# Mutating a helical minibinder against a Burkholderia DUF1214 protein

The starting design was a 93-residue minibinder that laid its fourth and fifth helices across strands and loops of a DUF1214 domain-containing protein from Burkholderia cepacia. All structures and binding outcomes described here were computed, not measured.

Target sequence: MNGLGALPGSEAIYYTSTGAANTSGANYDGNGVYQMTFPAGQLPPARAFWSLTLYAGTNQAQAFFYPNPDRIYALSYPASNFQFASDGSLVLTISHVRPAGVPASNWLPAPAGAFNLTLRTYLADAPLLNGTYKLPPVIRVQ

Starting design: ESPEDREILARTIREFARAMLRLSPRIAKKFLEAADKRPSADEFLALLERLKKEVSSPGQIEVHNSTLDMAYEFKLSPEIRRRFKEAFEELDQ

Predicted structure:
Amino acid sequence: MNGLGALPGSEAIYYTSTGAANTSGANYDGNGVYQMTFPAGQLPPARAFWSLTLYAGTNQAQAFFYPNPDRIYALSYPASNFQFASDGSLVLTISHVRPAGVPASNWLPAPAGAFNLTLRTYLADAPLLNGTYKLPPVIRVQ
Amino acid sequence: ESPEDREILARTIREFARAMLRLSPRIAKKFLEAADKRPSADEFLALLERLKKEVSSPGQIEVHNSTLDMAYEFKLSPEIRRRFKEAFEELDQ
Repeated sequence: MNGLGALPGSEAIYYTSTGAANTSGANYDGNGVYQMTFPAGQLPPARAFWSLTLYAGTNQAQAFFYPNPDRIYALSYPASNFQFASDGSLVLTISHVRPAGVPASNWLPAPAGAFNLTLRTYLADAPLLNGTYKLPPVIRVQ
Repeated sequence: ESPEDREILARTIREFARAMLRLSPRIAKKFLEAADKRPSADEFLALLERLKKEVSSPGQIEVHNSTLDMAYEFKLSPEIRRRFKEAFEELDQ
């Protein structure tokens, strides 16, 4: 967890990862299918917005060096107009090919190869700042 | 963008300038000078494109990327503009 420092710890907090929680350290691979599931009422408590951005490759330092200038591989709440499930949960899907039944609004395209993810929150609220909010894991499902 | 949206964007830019200040005072100064002019999101995005080649350390790149992310969303989403306004009003309490 890293902060941008516009307010001490509150302005922006971000999370980075190179592999799913259930793959024992294997890098993300767009030939797989990954899901990030937010239970109802459990979106990141960011007062302004939050976003999930994908960068090609496994080098997070290089990912920061080569930013996503056109936001081709990013989703954001509320701007992406996500489709919520009937139980109120939000499922985001990351893969090279969009699986059947996954709404385009909820799909983050990945290369057919390694990638890394950054989730950014803007104007983080107290549960993010004090660590009581736990970001749901990214899980490989195929 | 309304004059109010430009004020909210300017305040947001100043927050990111503060984050950049310890990493590059020169780039932070450009953010602050831009904010003083009450730019549109498009005007600020043009500045960020010009500054892309000037960021070099991982920290500078992350602040630039986060600022770019914010500016795009501010441009595209009236809801995000409203959320920044409301959040700043709450913080000013």

On binder helix 4, E62 formed a salt bridge with target R120, S66 hydrogen-bonded to the same arginine, and D69 hydrogen-bonded to target S51 and Y122. On helix 5, I80, R83 and F84 covered a patch formed by target A48, F49, P78 and L123. Each design below was made from, and compared with, the best one so far, called the template.

## The rim and the face of helix 4

The predicted outcome of K52R and L76K for engagement of the target was an improvement. Neither position had made a steady contact. Now R52, on helix 3, grazed target A63, while K76, on helix 4, rested against target A79. Long, charged side chains can touch a rim while keeping their tips in water, which may have helped. This design became the template.

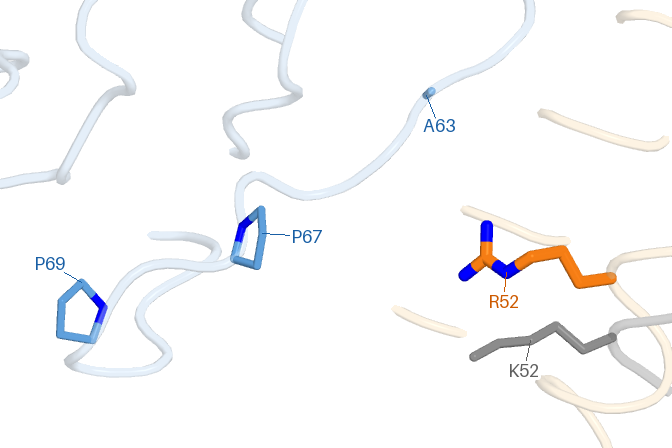
K52R near target A63, P67 and P69, with the old side chain gray, the new one orange and target residues blue. The close-ups each come from a single predicted structure, whose polar contacts are dashed; the text follows the consensus of the predictions, so the two can differ.

The verdict on A19L, M70K and E90K was strongly destabilizing for predicted binding. L19, on helix 1, reached target L7, and K70, on helix 4, pressed against target F49 and Y122, which methionine had only brushed. On helix 5, however, E90K replaced a salt bridge to target R47 with neighboring positive charges. That repulsion was a plausible cost, and the template was kept.

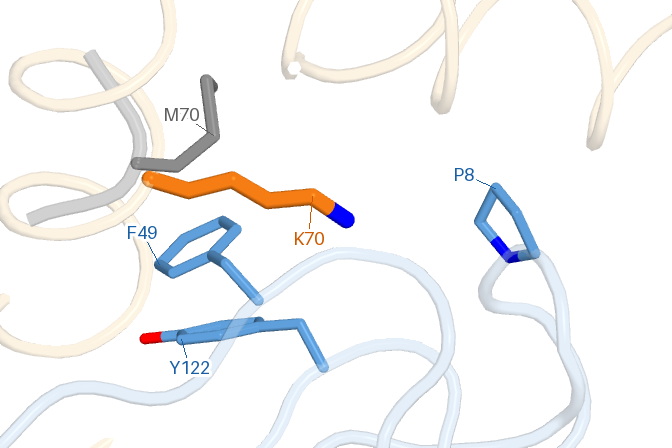
M70K with target P8, F49 and Y122.

With M70I and Y72F, both on helix 4, modelled binding suffered badly. I70 settled against target F49 and Y122, and F72 met target F65 and Y73, where the template's tyrosine had no stable partner. These added contacts did not explain the loss, and neither mutation was retained.

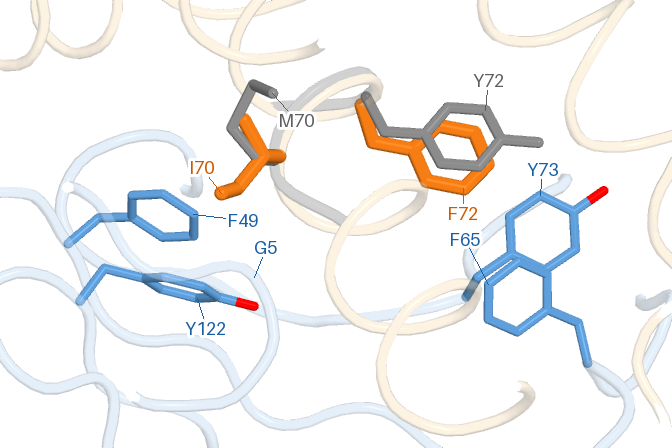
M70I and Y72F with target F49, F65, Y73 and Y122.

In the E15Y, R83Y and A87L design, predicted recognition of the target was far poorer than in the template. No reliable binding pose emerged. In the template, E15 on helix 1 had touched target L7. On helix 5, R83 had lain against target A48 and P78 and hydrogen-bonded to the A48 backbone, while A87 skimmed target R47 and L123. Tyrosine may have been unable to replace arginine's flexible reach, but the three effects could not be separated.

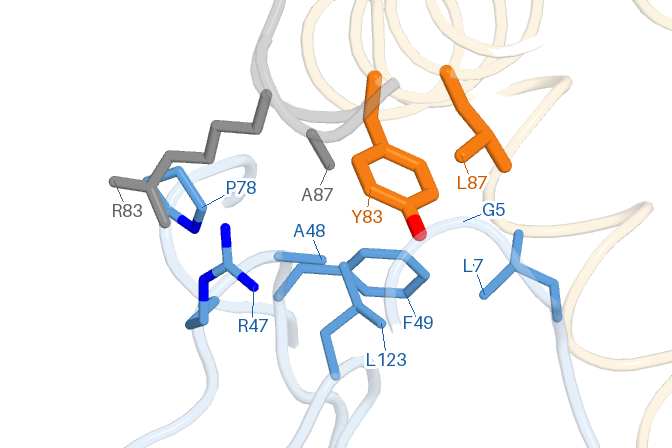
R83Y and A87L with target R47, A48, F49, P78 and L123.

The outcome of S66V, K76H and F84V was a large predicted loss. On helix 4, S66 had hydrogen-bonded to target Y14 and, through a backbone group, to Y122; valine merely leaned on target L7 and R120. H76 lost touch with target A79, and the smaller V84, on helix 5, left target A48 and F49 for Y122. Losing both hydrogen bonds and aromatic coverage probably mattered.

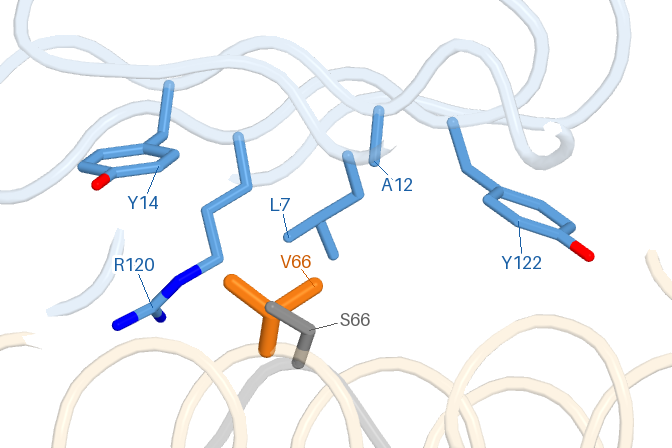
S66V with target L7, Y14, R120 and Y122.

For E62I, D69S and I80W, the computed verdict was severely destabilizing. The design could not be placed confidently on the target. It had removed two helix 4 carboxylates, one paired with target R120 and one hydrogen-bonded to target S51 and Y122. It also put a bulky ring where isoleucine had fitted against target F49 and P78. Any of these could have been responsible.

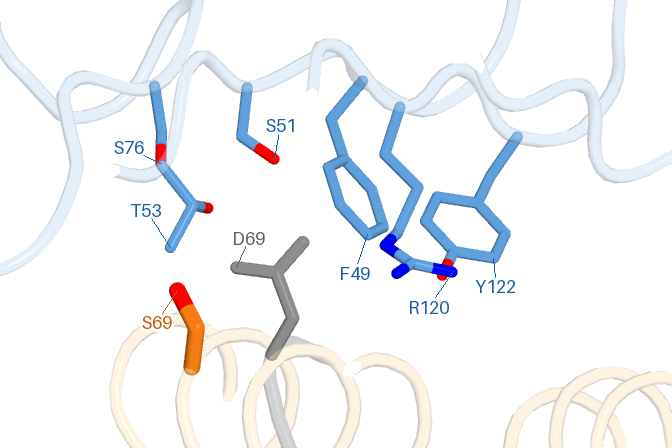
D69S with target F49, S51, T53, R120 and Y122.

## Helix 1 and the edges of the central patch

With E15I, H64Y and E73Q, predicted binding improved. The binder shifted, and position 15 moved from target L7 to target E11, beside which an uncharged residue would avoid repulsion. On helix 4, Y64 gained an aromatic partner in target F64, where histidine had had none. Q73 preserved glutamate's packing on target F49 and S76 and its hydrogen bond to S76, so that bond needed no charge. All three were carried into the new template.

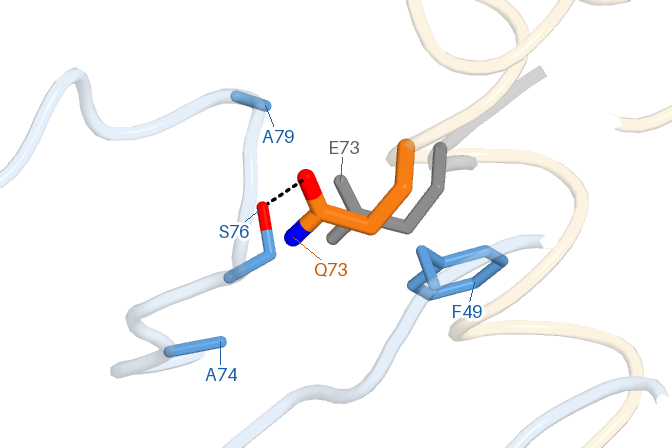
E73Q with target F49, S76 and A79.

In the E79D and F88L design, modelled recognition was poorer than in the template. Both mutations shortened helix 5 side chains. D79 only just reached target P78, on which glutamate had rested, and L88 lost phenylalanine's contact with target L123. Reach appeared to matter at this edge, and the pair was dropped.

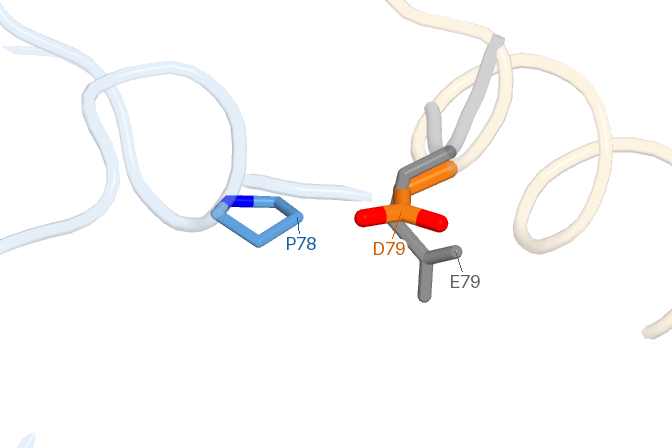
E79D beside target P78.

The predicted outcome of E62Y and I80D was a heavy loss. Y62 lay against target L4 and Y14 but gave up the salt bridge to target R120. D80 brought a charge to a nonpolar site and slipped off target F49 and P78, scarcely touching S76 and A79. The binder moved, gaining some contacts but losing the hydrogen bonds from its S66 and D69 to target Y122.

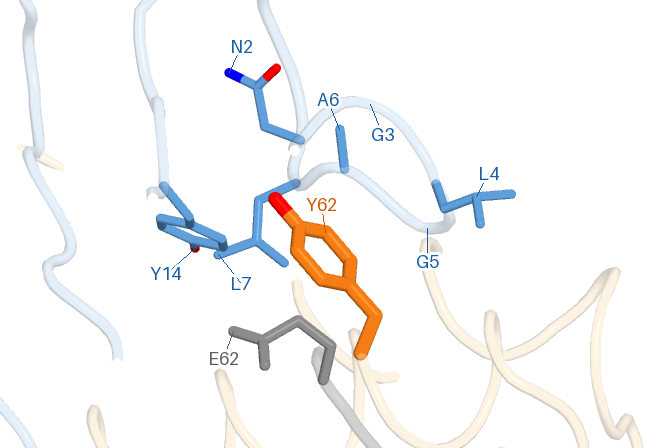
E62Y with target L4, L7 and Y14.

The verdict on S66D and Y72W was strongly destabilizing for modelled binding. D66 formed a salt bridge with target R120 in place of serine's hydrogen bond, but the backbone hydrogen bond to target Y122 disappeared. W72 found no lasting partner, whereas tyrosine had grazed target R71. Since valine had lost the same backbone bond, position 66 may have favored serine's small size and polarity.

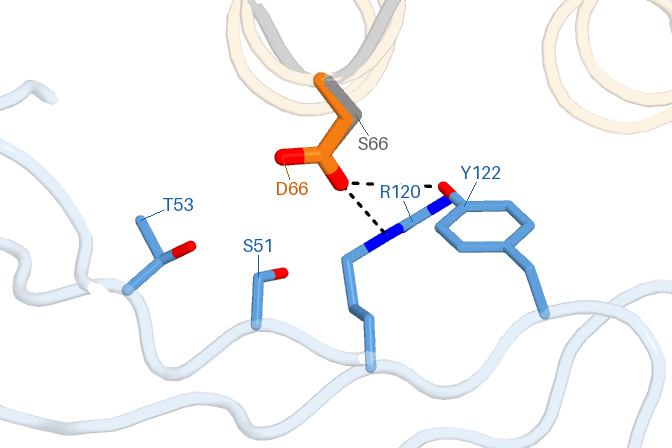
S66D with target S51, T53, R120 and Y122, the old binder laid onto the new pose.

With F16Q, M70Q and Y72H, computed binding improved. On helix 1, Q16 gave up phenylalanine's packing on target L7 and Y122, only brushing L7 and S10. Q70 covered target F49 as well as Y122, and H72 made no steady contact. Elsewhere, binder S66 lost its hydrogen bond to target R120, but I15 met target S10, R52 bonded to the target F64 backbone and E62 bonded to target Q60. Lysine and isoleucine at position 70 had touched the same two rings, so that packing alone could not explain the gain. This design became the template.

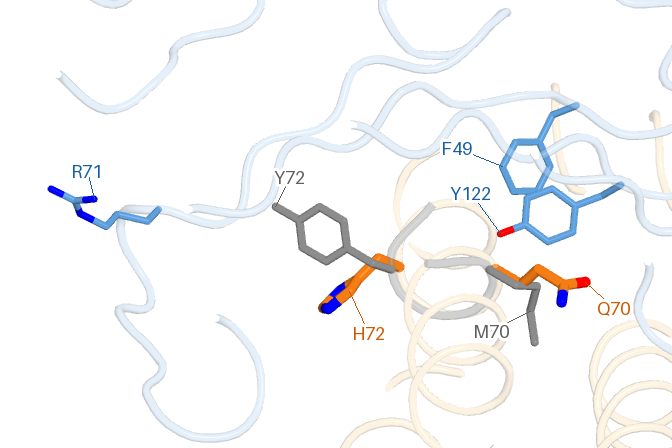
M70Q and Y72H with target F49, R71 and Y122.

## Helix 5 and the flanking contacts

In the I15S, R18K and I80F design, predicted recognition fell far below the template's. On helix 1, S15 left target S10 and only skimmed P8 and G9, while K18 lost arginine's hydrogen bond to the target G9 backbone. F80 kept target F49 but not P78, and binder S66 lost its hold on target Y122. The interface seemed to have loosened at several points.

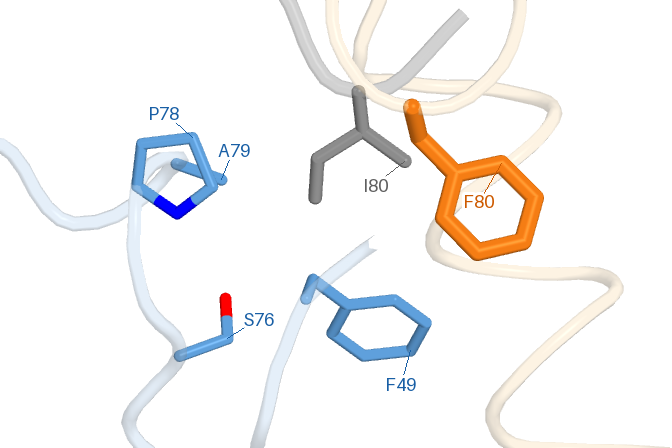
I80F with target F49, S76, P78 and A79.

The outcome of I80F and R83E was a large predicted loss. No trustworthy pose was found. Both original residues had leaned on target P78, with I80 also on F49 and R83 on A48, so enlarging one and reversing the other's charge may have undone this shared grip.

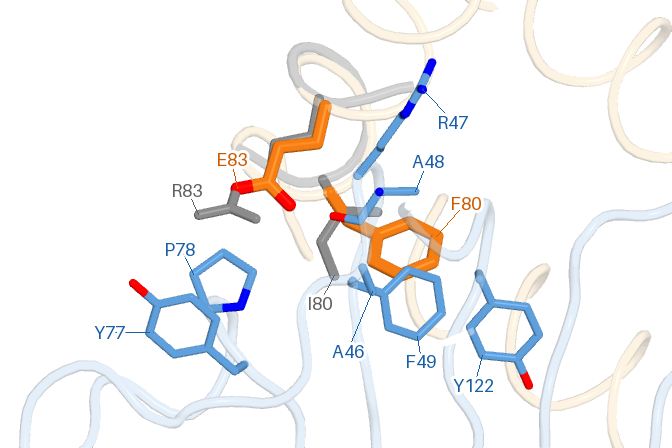
R83E and I80F with target A48, F49 and P78, the variant laid onto the template's pose.

For N65D and I80L, the verdict was severely destabilizing for predicted binding. On helix 4, N65 had packed on target Y55 and hydrogen-bonded to target Q60; aspartate, which lacks the amide donor, touched target F64 instead. L80 retained target F49 but missed P78. The binder shifted, and its R52 and V55 came away from target F64. Even these conservative mutations were not tolerated together.

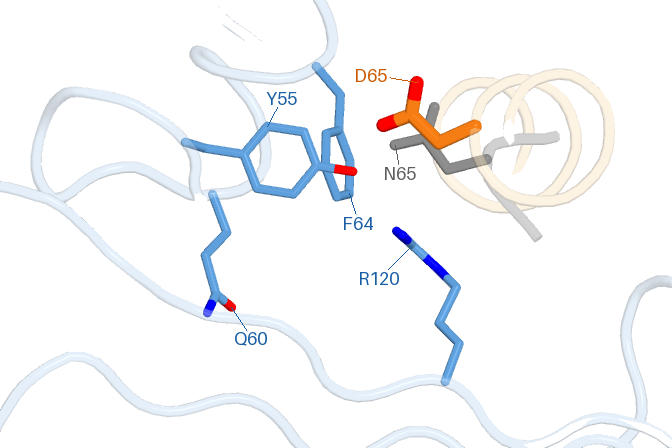
N65D with target Y55, Q60, F64 and R120.

With I15N and A87Q, modelled binding suffered greatly. N15 lost isoleucine's packing on target S10 and hardly reached G9. Q87 hydrogen-bonded to target R47, where alanine had simply rested, and touched target L123. Yet binder I61 left target F64 and F65, and R52 lost its bond to the target backbone. The local gains apparently did not offset these losses.

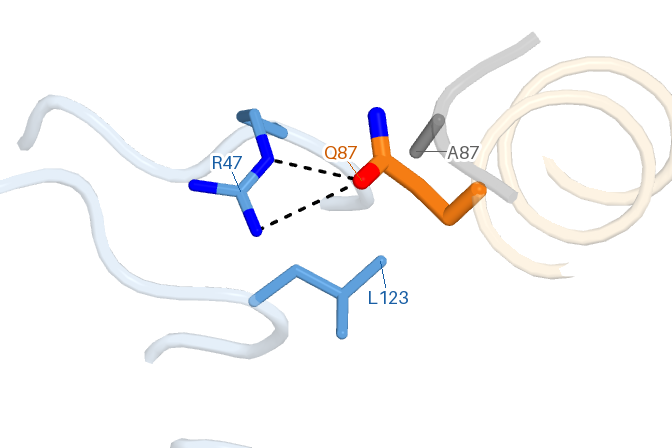
A87Q with target R47 and L123.

In the S56V and Q73A design, predicted recognition was poorer than in the template. V56, in the loop before helix 4, lost serine's faint contact with target F65. A73 still touched target F49 but could not hydrogen-bond to S76, a likely cost. Binder P58 gained target A61, while R52 and V55 lost target F64, and the template stood.

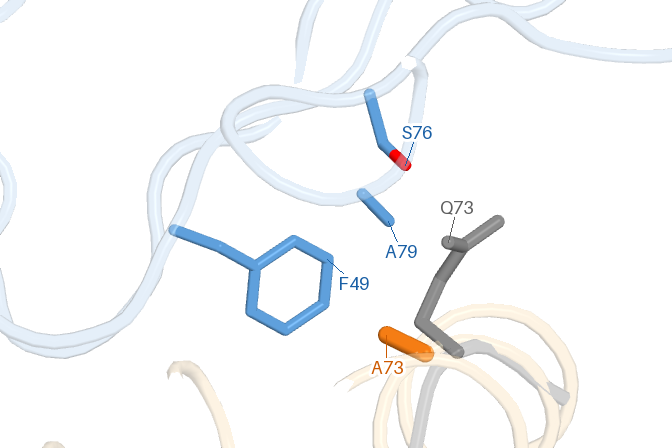
Q73A with target F49, S76 and A79.

## What the target favored

The best design carried E15I, F16Q, K52R, H64Y, M70Q, Y72H, E73Q and L76K. Its predicted binding was far better than the starting design's, and its interface was modelled with confidence.

Final design: ESPEDREILARTIRIQARAMLRLSPRIAKKFLEAADKRPSADEFLALLERLRKEVSSPGQIEVYNSTLDQAHQFKKSPEIRRRFKEAFEELDQ

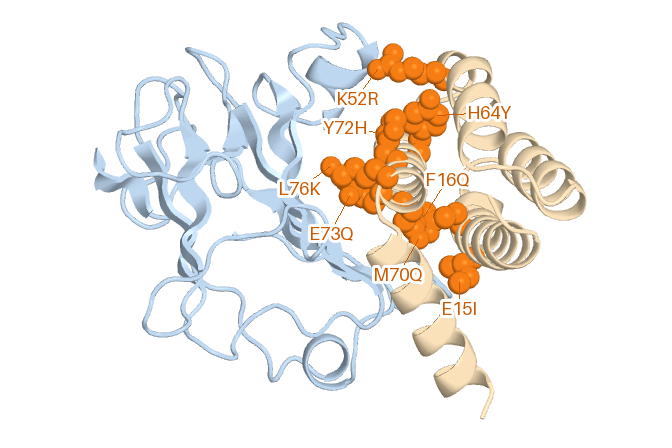
The final complex, with the target pale blue, the binder pale orange and side chains that differ from the start as orange spheres.

Because mutations always came in groups, each positional preference was an inference. The predictions favored a polar face on helix 4: acidic E62 against target R120, acidic D69 against target S51 and Y122, small S66 beside target Y122, and neutral amides at 65, 70 and 73.

On helix 5, they favored close packing by I80, R83 and F84 over target A48, F49 and P78, flanked by long E79, small A87 and aromatic F88. Position 80 looked especially selective, since every design replacing its isoleucine fared far worse. At the margins, they favored I15 and R18 against the target's G9–S10 loop, and R52, I61 and Y64 around target F64.

The predictions disfavored removing the helix 4 carboxylates, shortening side chains that reached the rim, and placing a positive charge beside target R47. They also warned against accepting a new contact at the price of established ones.